User: The target is a bacterial transcription elongation factor GreA/GreB C-terminal domain-containing protein.

Target sequence: MSPESKEKYLKELDLEIIRSEESLASSEEARNRSDSPMTSRYDTMREIYAQESNVKRDLLDAAKAFKIFIKDTTPNSEISEGAEFDAELWDADEKIKGAIFAPFSIKLPGVQVITSKSPLGEAVKGLSAGRVFTYRVGEKTMAGIINDVK

Starting nanobody: QVQLVESGGGLVQAGDSLRLACAASGIIDRIIFMGWFRQAPGKEREYIARIDRNGINTYYADSVKGRYTISRDNAKNTAYLQMNSLKPEDTANYYCAAIVALDPKNPKNVRAYWGQGTQVTVSS

Co-folded model of the target and the binder:
């Protein structure tokens, strides 16, 4: 990805990691305070807080993994791993802005990933700006265009 | 290798109908589908309709669904866009496009060909 995009994502990820670490610490503290003599209701609250901690741990782990991936990216004129790209999906009437091409899926706020193994990912791999592509959804052939790659 | 010529644009009043035509010539046997886009001044282009080679599978954007109909005459290699109940917000330059498979052995070897556009102006 471009140096400008890389710097933007690294800054946002550093902030997200800090917020996630603080939120996880607070969630674990709340879970520990849920111990009480009324076992059935407090056991349910303990399970709720444990689920919250697991979700926040998953978000933190995702942010850290994505930071490592982003650090290794280089500028691209063709869609390859670590490229950021814009596209239009004409048959879905959808515009993709700032999607990241990666070998994995990631669930982070403000991050859209197109995985290399998806039908769309396979269709756009290796394309540069201005290229038209087709991909299949069921029995239908769909089309789009790459607007930018960075 | 594919040339597209649009016709049928013009100035009409709200509620009127127009029929646009897009005649294709050249290596037309490799066209996957034909479609219509529109662009109003200062706005991004909008993909509005398409029809596949056999005339069976169609797509319409929500903004025109129910008012516009795309059809195809394979003998003339011409796609038509019937536009009914026209509104001032339909005012735009309308472009025909064809998506062509340049190499059947390489599914990534695909190209779009575009017409020069035909203006549709709908007055209130």
């Amino acid at each position: 990805m471009s140096p400008e995009s890389k710097e933007k994502y690294l800054k946002e990820l550093d902030l997200e990691i800090i917020r996630s670490e603080e939120s996880l610490a607070s969630s674990e503290e709340a879970r520990n305070r849920s111990d009480s003599p009324m076992t059935s209701r407090y056991d349910t609250m303990r399970e709720i807080y444990a689920q919250e901690s697991n979700v926040k741990r998953d978000l933190l782990d995702a942010a850290k993994a994505f930071k490592i991936f982003i650090k290794d990216t280089t500028p691209n004129s063709e869609i390859s791993e670590g490229a950021e790209f814009d596209a239009e999906l004409w048959d879905a009437d959808e515009k993709i802005k700032g999607a990241i091409f990666a070998p994995f899926s990631i669930k982070l706020p403000g991050v859209q990933v197109i995985t290399s193994k998806s039908p769309l990912g396979e269709a756009v791999k290796g394309l540069s700006a201005g290229r038209v592509f087709t991909y299949r959804v069921g029995e239908k052939t769909m089309a789009g265009i790459i607007n930018d790659v960075k | 290798q594919v040339q597209l010529v649009e016709s049928g644009g013009g100035l009409v009043q709200a509620g009127d109908s127009l029929r646009l035509a897009c005649a294709a010539s050249g290596i037309i046997d490799r066209i996957i589908f034909m479609g219509w886009f529109r662009q109003a001044p200062g706005k991004e282009r909008e993909y509005i309709a398409r029809i596949d080679r056999n005339g069976i599978n169609t797509y319409y954007a929500d903004s025109v669904k129910g008012r516009y109909t795309i059809s195809r005459d394979n003998a003339k290699n011409t796609a038509y866009l019937q536009m009914n109940s026209l509104k001032p917000e339909d005012t735009a330059n309308y472009y025909c496009a064809a998506i062509v498979a340049l190499d059947p052995k390489n599914p990534k070897n695909v190209r779009a060909y575009w017409g020069q556009g035909t203006q549709v102006t709908v007055s209130s």

All structures and effects on binding here come from computation rather than measurement.

Numbering each chain sequentially, what does I to V at position 99 of the nanobody do?

Advisor: I99, in CDR3, rests against the target's W90 and V132. This mutant also carries N to D at position 109, a CDR3 site with no stable target contact. The pair is predicted to be tolerated, with no clear gain, so the parent sequence stays. The shorter V99 only grazes the target's W90, V132 and T134, and D109 finds no partner, suggesting that close packing at 99 is not essential.

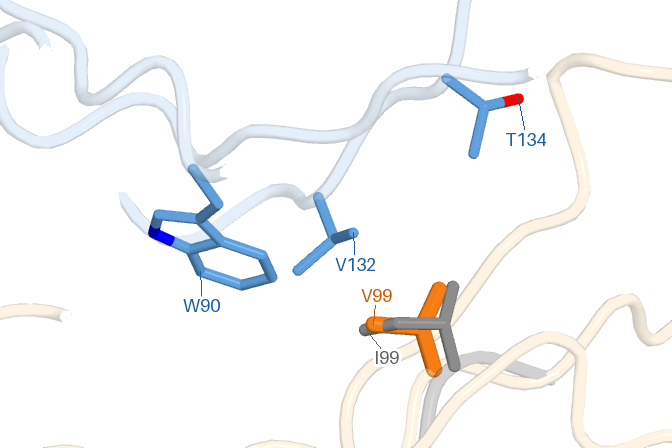
I to V at position 99, with the old side chain gray, the new one orange, and target W90, V132 and T134 blue. The close-ups each come from a single predicted structure, whose polar contacts are dashed; the description keeps to bonds found in a majority of the models.

User: What about N to S at position 109?

Advisor: N109 has no lasting contact with the target. Serine is predicted to be advantageous and enters the parent sequence. S109 makes no steady contact either, so its own contacts don't explain the gain. Nearby, binder K108 trades packing against target A123 for a hydrogen bond to its backbone, and binder R111 comes close to the like-charged target R131.

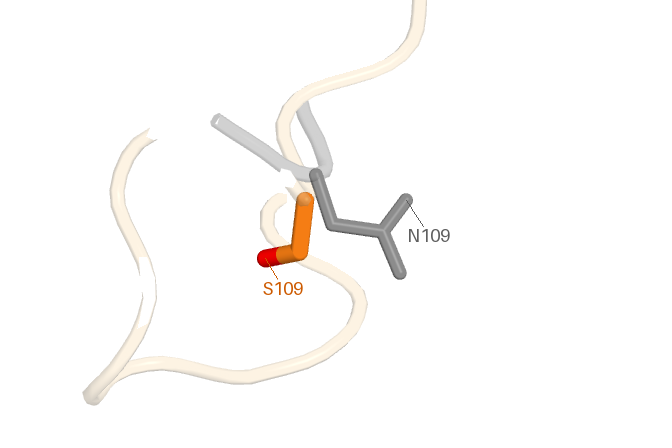
N to S at position 109, with no target residue near enough to draw.

User: And V to L at position 110?

Advisor: V110, in CDR3, lies against target T134. This edit is predicted to be advantageous and is carried forward. L110 meets target V132 and F133 instead, while binder F33 gains contact with target W90 and binder A112 loses its packing against V132. Leucine's longer reach probably suits this hydrophobic stretch of strand.

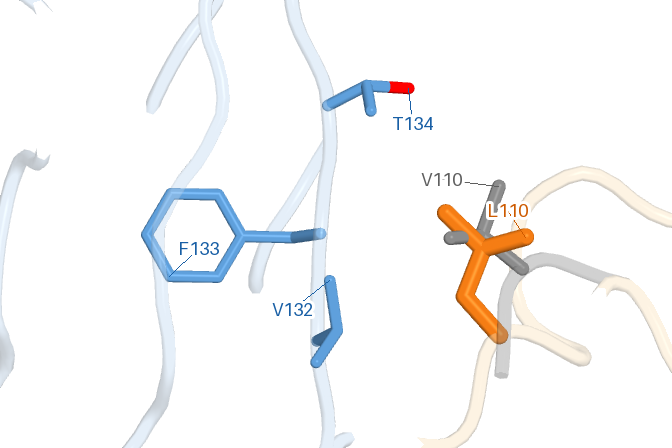
V to L at position 110, beside target V132, F133 and T134.

User: How does L to D at position 102 fare?

Advisor: L102, also in CDR3, has no steady partner on the target. Aspartate is predicted to be tolerated, and the parent sequence is unchanged. D102 forms a salt bridge with target R131, and binder L110 gains a backbone hydrogen bond with target V132. However, R131 loses its hydrogen bond to the binder's K108 backbone and its packing with R111, so gains and losses may cancel.

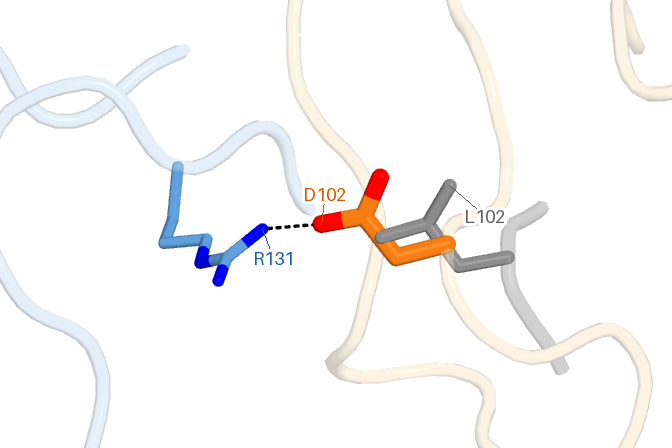
L to D at position 102, with target R131.

User: What if L to D at position 102 comes with R to F at position 111?

Advisor: L102 makes no stable contact, while R111, in CDR3, leans on target R131 despite their shared positive charge. The combination is predicted to be severely damaging and is dropped. No reliable bound arrangement emerges, so new contacts cannot be described. Since D102 alone is tolerated, suspicion falls on F111, by itself or in this pairing.

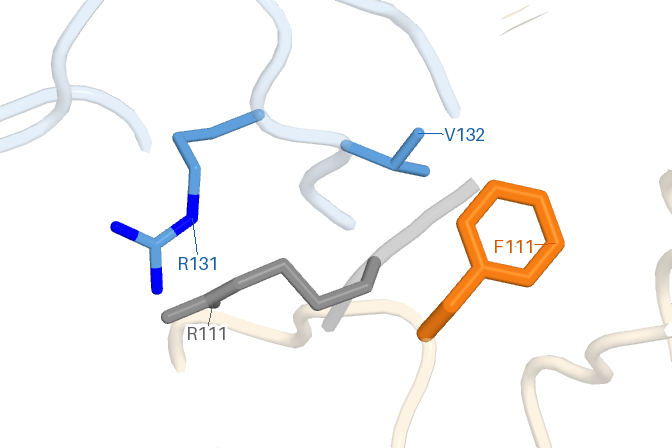
R to F at position 111, near target R131 and V132.

User: What does R to A at position 111 do alone?

Advisor: It removes the same side chain that lies against target R131. This is predicted to be strongly damaging, so R111 stays. A111 merely brushes target V132. Binder F33 shifts from target W90 to T141 and binder I99 leaves V132, although binder Y47 and L110 gain contacts. Arginine may help hold CDR3 in a shape that supports the wider interface.

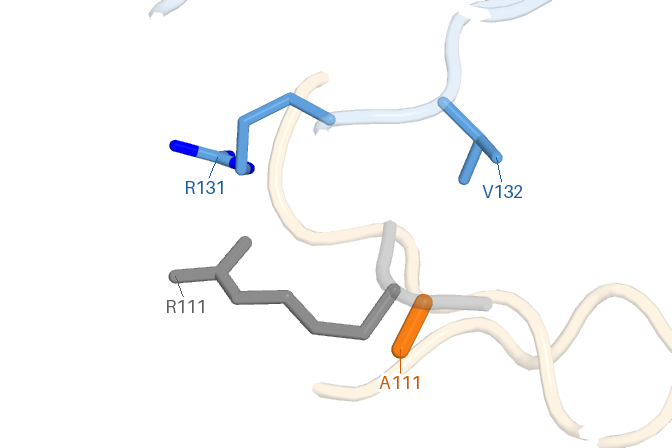
R to A at position 111, with target R131 and V132.

User: And R to L at position 50?

Advisor: R50, in CDR2, makes a salt bridge with target D91 and a hydrogen bond to the backbone of target T141. Leucine is predicted to be damaging and is not kept. L50 settles against target W90, which binder F33 no longer covers. That hydrophobic contact apparently cannot replace arginine's polar bonds.

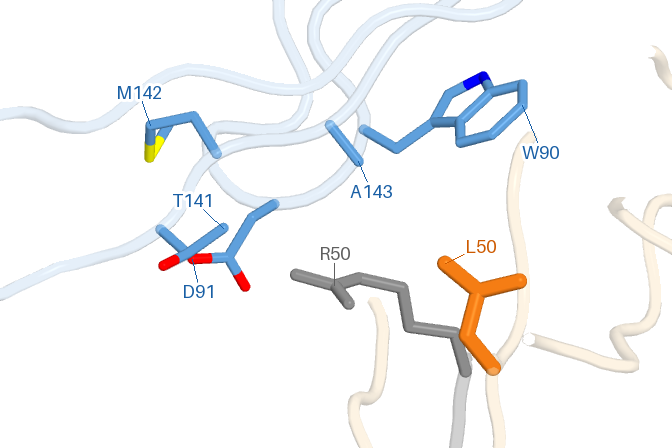
R to L at position 50, among target W90, D91, T141, M142 and A143.

User: What happens with K to Y at position 108?

Advisor: K108, in CDR3, hydrogen-bonds to the backbones of target E122 and K125 and lies along L127, while its own backbone bonds to target R131. The mutant is predicted to be highly damaging, leaving the parent sequence in place. Y108 keeps the L127 and R131 contacts but loses the bonds to E122 and K125, and binder F33 leaves target W90 and A143. Lysine's flexible, charged tip likely suits those backbone carbonyls in a way a rigid ring cannot.

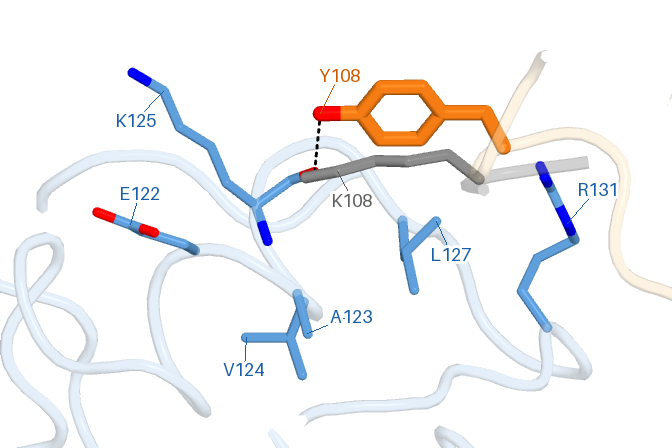
K to Y at position 108, with target E122, A123, V124, K125, L127 and R131.

User: How about R to Y at position 50 with Y to F at position 59?

Advisor: Both CDR2 residues meet target D91, R50 through its salt bridge and Y59 through packing, and R50 also bonds to target T141. Together the edits are predicted to be damaging, and neither is retained. Y50 rests on target W90, binder F33 loses that contact, and F59 has no steady partner. Losing hold of D91 is a plausible cause, though this mutant cannot separate the edits.

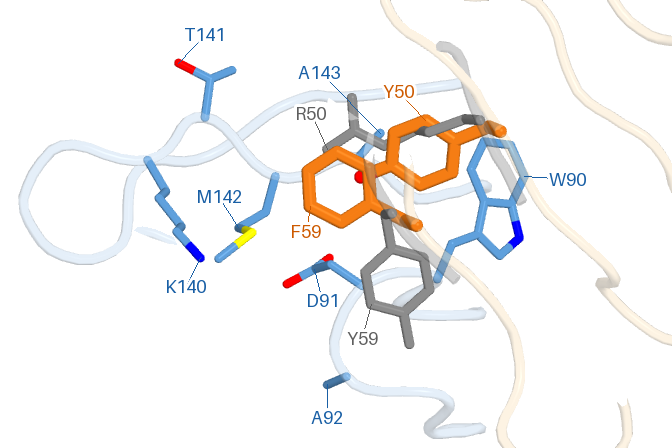
R to Y at position 50 and Y to F at position 59, with target residues including W90, D91 and T141.

User: And R to Y at position 50 by itself?

Advisor: This replaces the arginine bonded to target D91 and T141 while leaving binder Y59 intact. It too is predicted to be damaging and is set aside. Y50 contacts target W90 and A143, both of which binder F33 loses. As with leucine, the edit seems to sacrifice polar bonds for surface that F33 already covers.

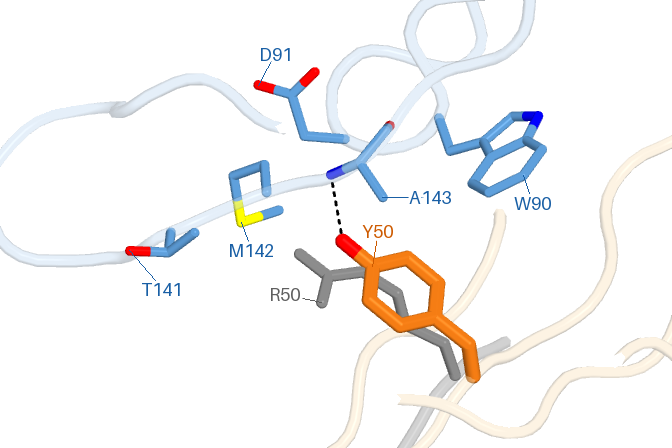
R to Y at position 50, beside target W90, D91, T141, M142 and A143.

User: What about Y to V at position 59 with L to D at position 102?

Advisor: Y59 sits against target D91, and L102 lacks a stable contact. The pair is predicted to be advantageous, and both edits join the parent sequence. V59 only skims D91, while D102 forms a salt bridge with target R131. The backbones of binder S109 and L110 gain hydrogen bonds to target R131 and V132, respectively. R131 loses its bond to binder K108 and its packing with R111, and binder F33 leaves target A143. Because D102 alone is neutral, V59 appears to contribute, perhaps by easing crowding near D91, but it may need D102 to do so.

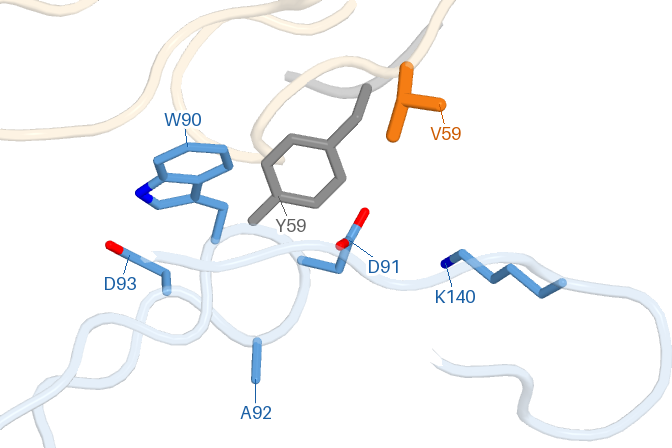
Y to V at position 59, near target W90, D91, A92, D93 and K140.

User: What does L to Y at position 110 change?

Advisor: L110 packs against target V132, and their backbones share a hydrogen bond. Tyrosine is predicted to be tolerated, without displacing the parent sequence. Y110 preserves both interactions, reaches target T134 and adds a backbone hydrogen bond to target R131, while binder E44 loses its packing against target K95. There seems to be room for a ring, but no net benefit.

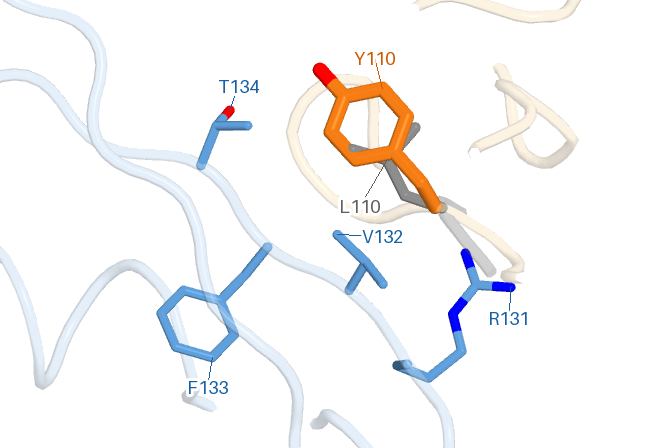
L to Y at position 110, along target R131, V132, F133 and T134.

User: And L to R at position 110 with A to F at position 112?

Advisor: L110 holds target V132 through side chain and backbone, while A112, in CDR3, lightly touches target G130, V132 and I145. This mutant is predicted to be severely damaging and is discarded. It yields no dependable model of the complex. A charge on a hydrophobic patch or a ring in a tight space could be responsible, but neither edit is isolated.

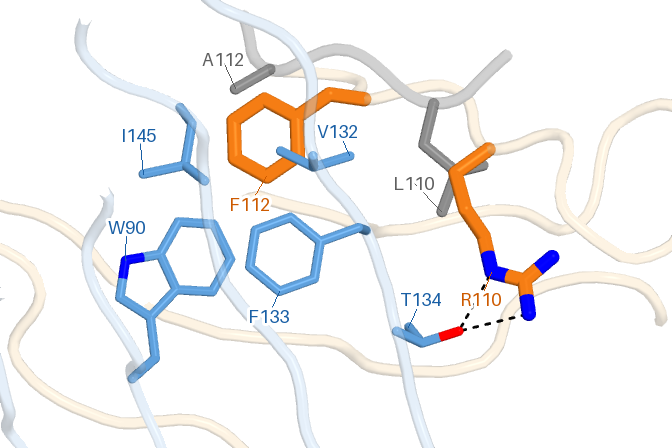
L to R at position 110 and A to F at position 112, with target W90, V132, F133, T134 and I145.

User: How does L to G at position 110 turn out?

Advisor: It removes the side chain lying against target V132. Glycine is predicted to be damaging, so leucine remains. G110 keeps the backbone hydrogen bond but not the packing. Binder K108 also leaves target E122, K125 and L127, bonding through its backbone to target T134 instead. A bulky side chain at 110 probably steadies the loop as well as covering V132.

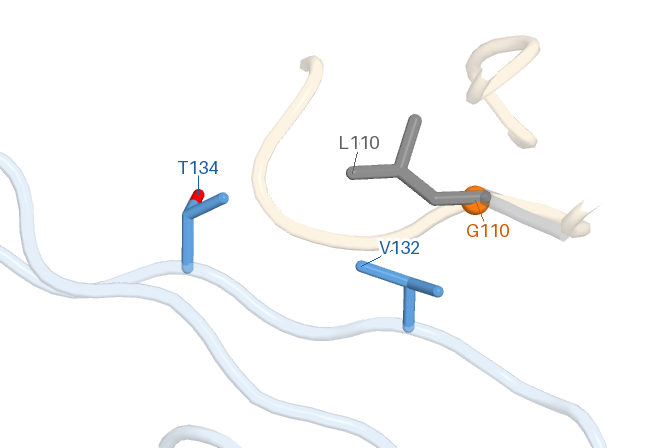
L to G at position 110, beside target V132 and T134.

User: What about F to N at position 33?

Advisor: F33, in CDR1, rests against target W90. Asparagine is predicted to be tolerated, and the parent sequence stays as it is. N33 makes no lasting contact, but binder I99 now packs against W90, which may make up for the missing ring.

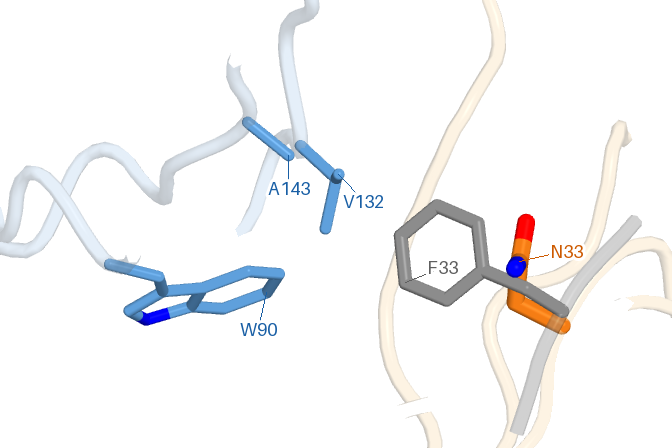
F to N at position 33, with target W90, V132 and A143.

User: Which design is best overall?

Advisor: It carries Y to V at position 59, L to D at position 102, N to S at position 109 and V to L at position 110. Together these are predicted to be strongly advantageous over the start, with a confidently modelled interface.

Final sequence: QVQLVESGGGLVQAGDSLRLACAASGIIDRIIFMGWFRQAPGKEREYIARIDRNGINTVYADSVKGRYTISRDNAKNTAYLQMNSLKPEDTANYYCAAIVADDPKNPKSLRAYWGQGTQVTVSS

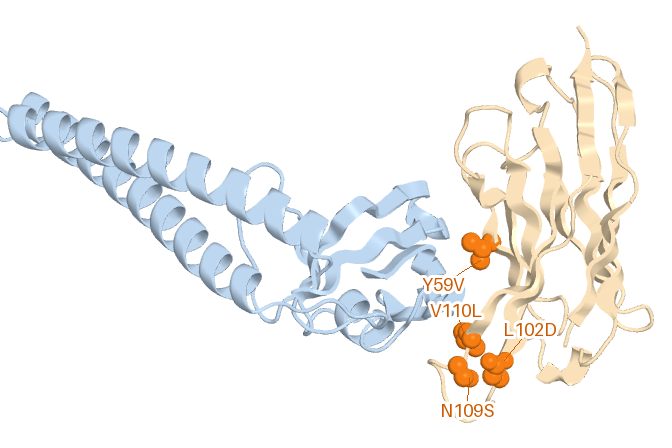
The whole final complex, with the target pale blue, the binder pale orange, and side chains that differ from the start as orange spheres.

User: What does this target want from a binder?

Advisor: The predictions favor a CDR3 that runs along the target's R131 and V132, with backbone hydrogen bonds from positions 109 and 110. They prefer serine at 109, a bulky uncharged residue such as leucine or tyrosine at 110, lysine at 108 for the backbones of target E122 and K125, and arginine at 111 despite the nearby like charge. In CDR2 they favor arginine at 50 for target D91 and T141, and valine at 59 when paired with CDR3's D102, which faces R131.

In the models, framework F37 and Y47 cover target W90, while binder E44 and R45 form salt bridges with target K97 and E88, though no mutant tests these. Positions 33 and 99 appear more forgiving. The predictions argue against trading R50, K108 or R111 for hydrophobic or aromatic residues, placing glycine at 110, or combining arginine at 110 with phenylalanine at 112.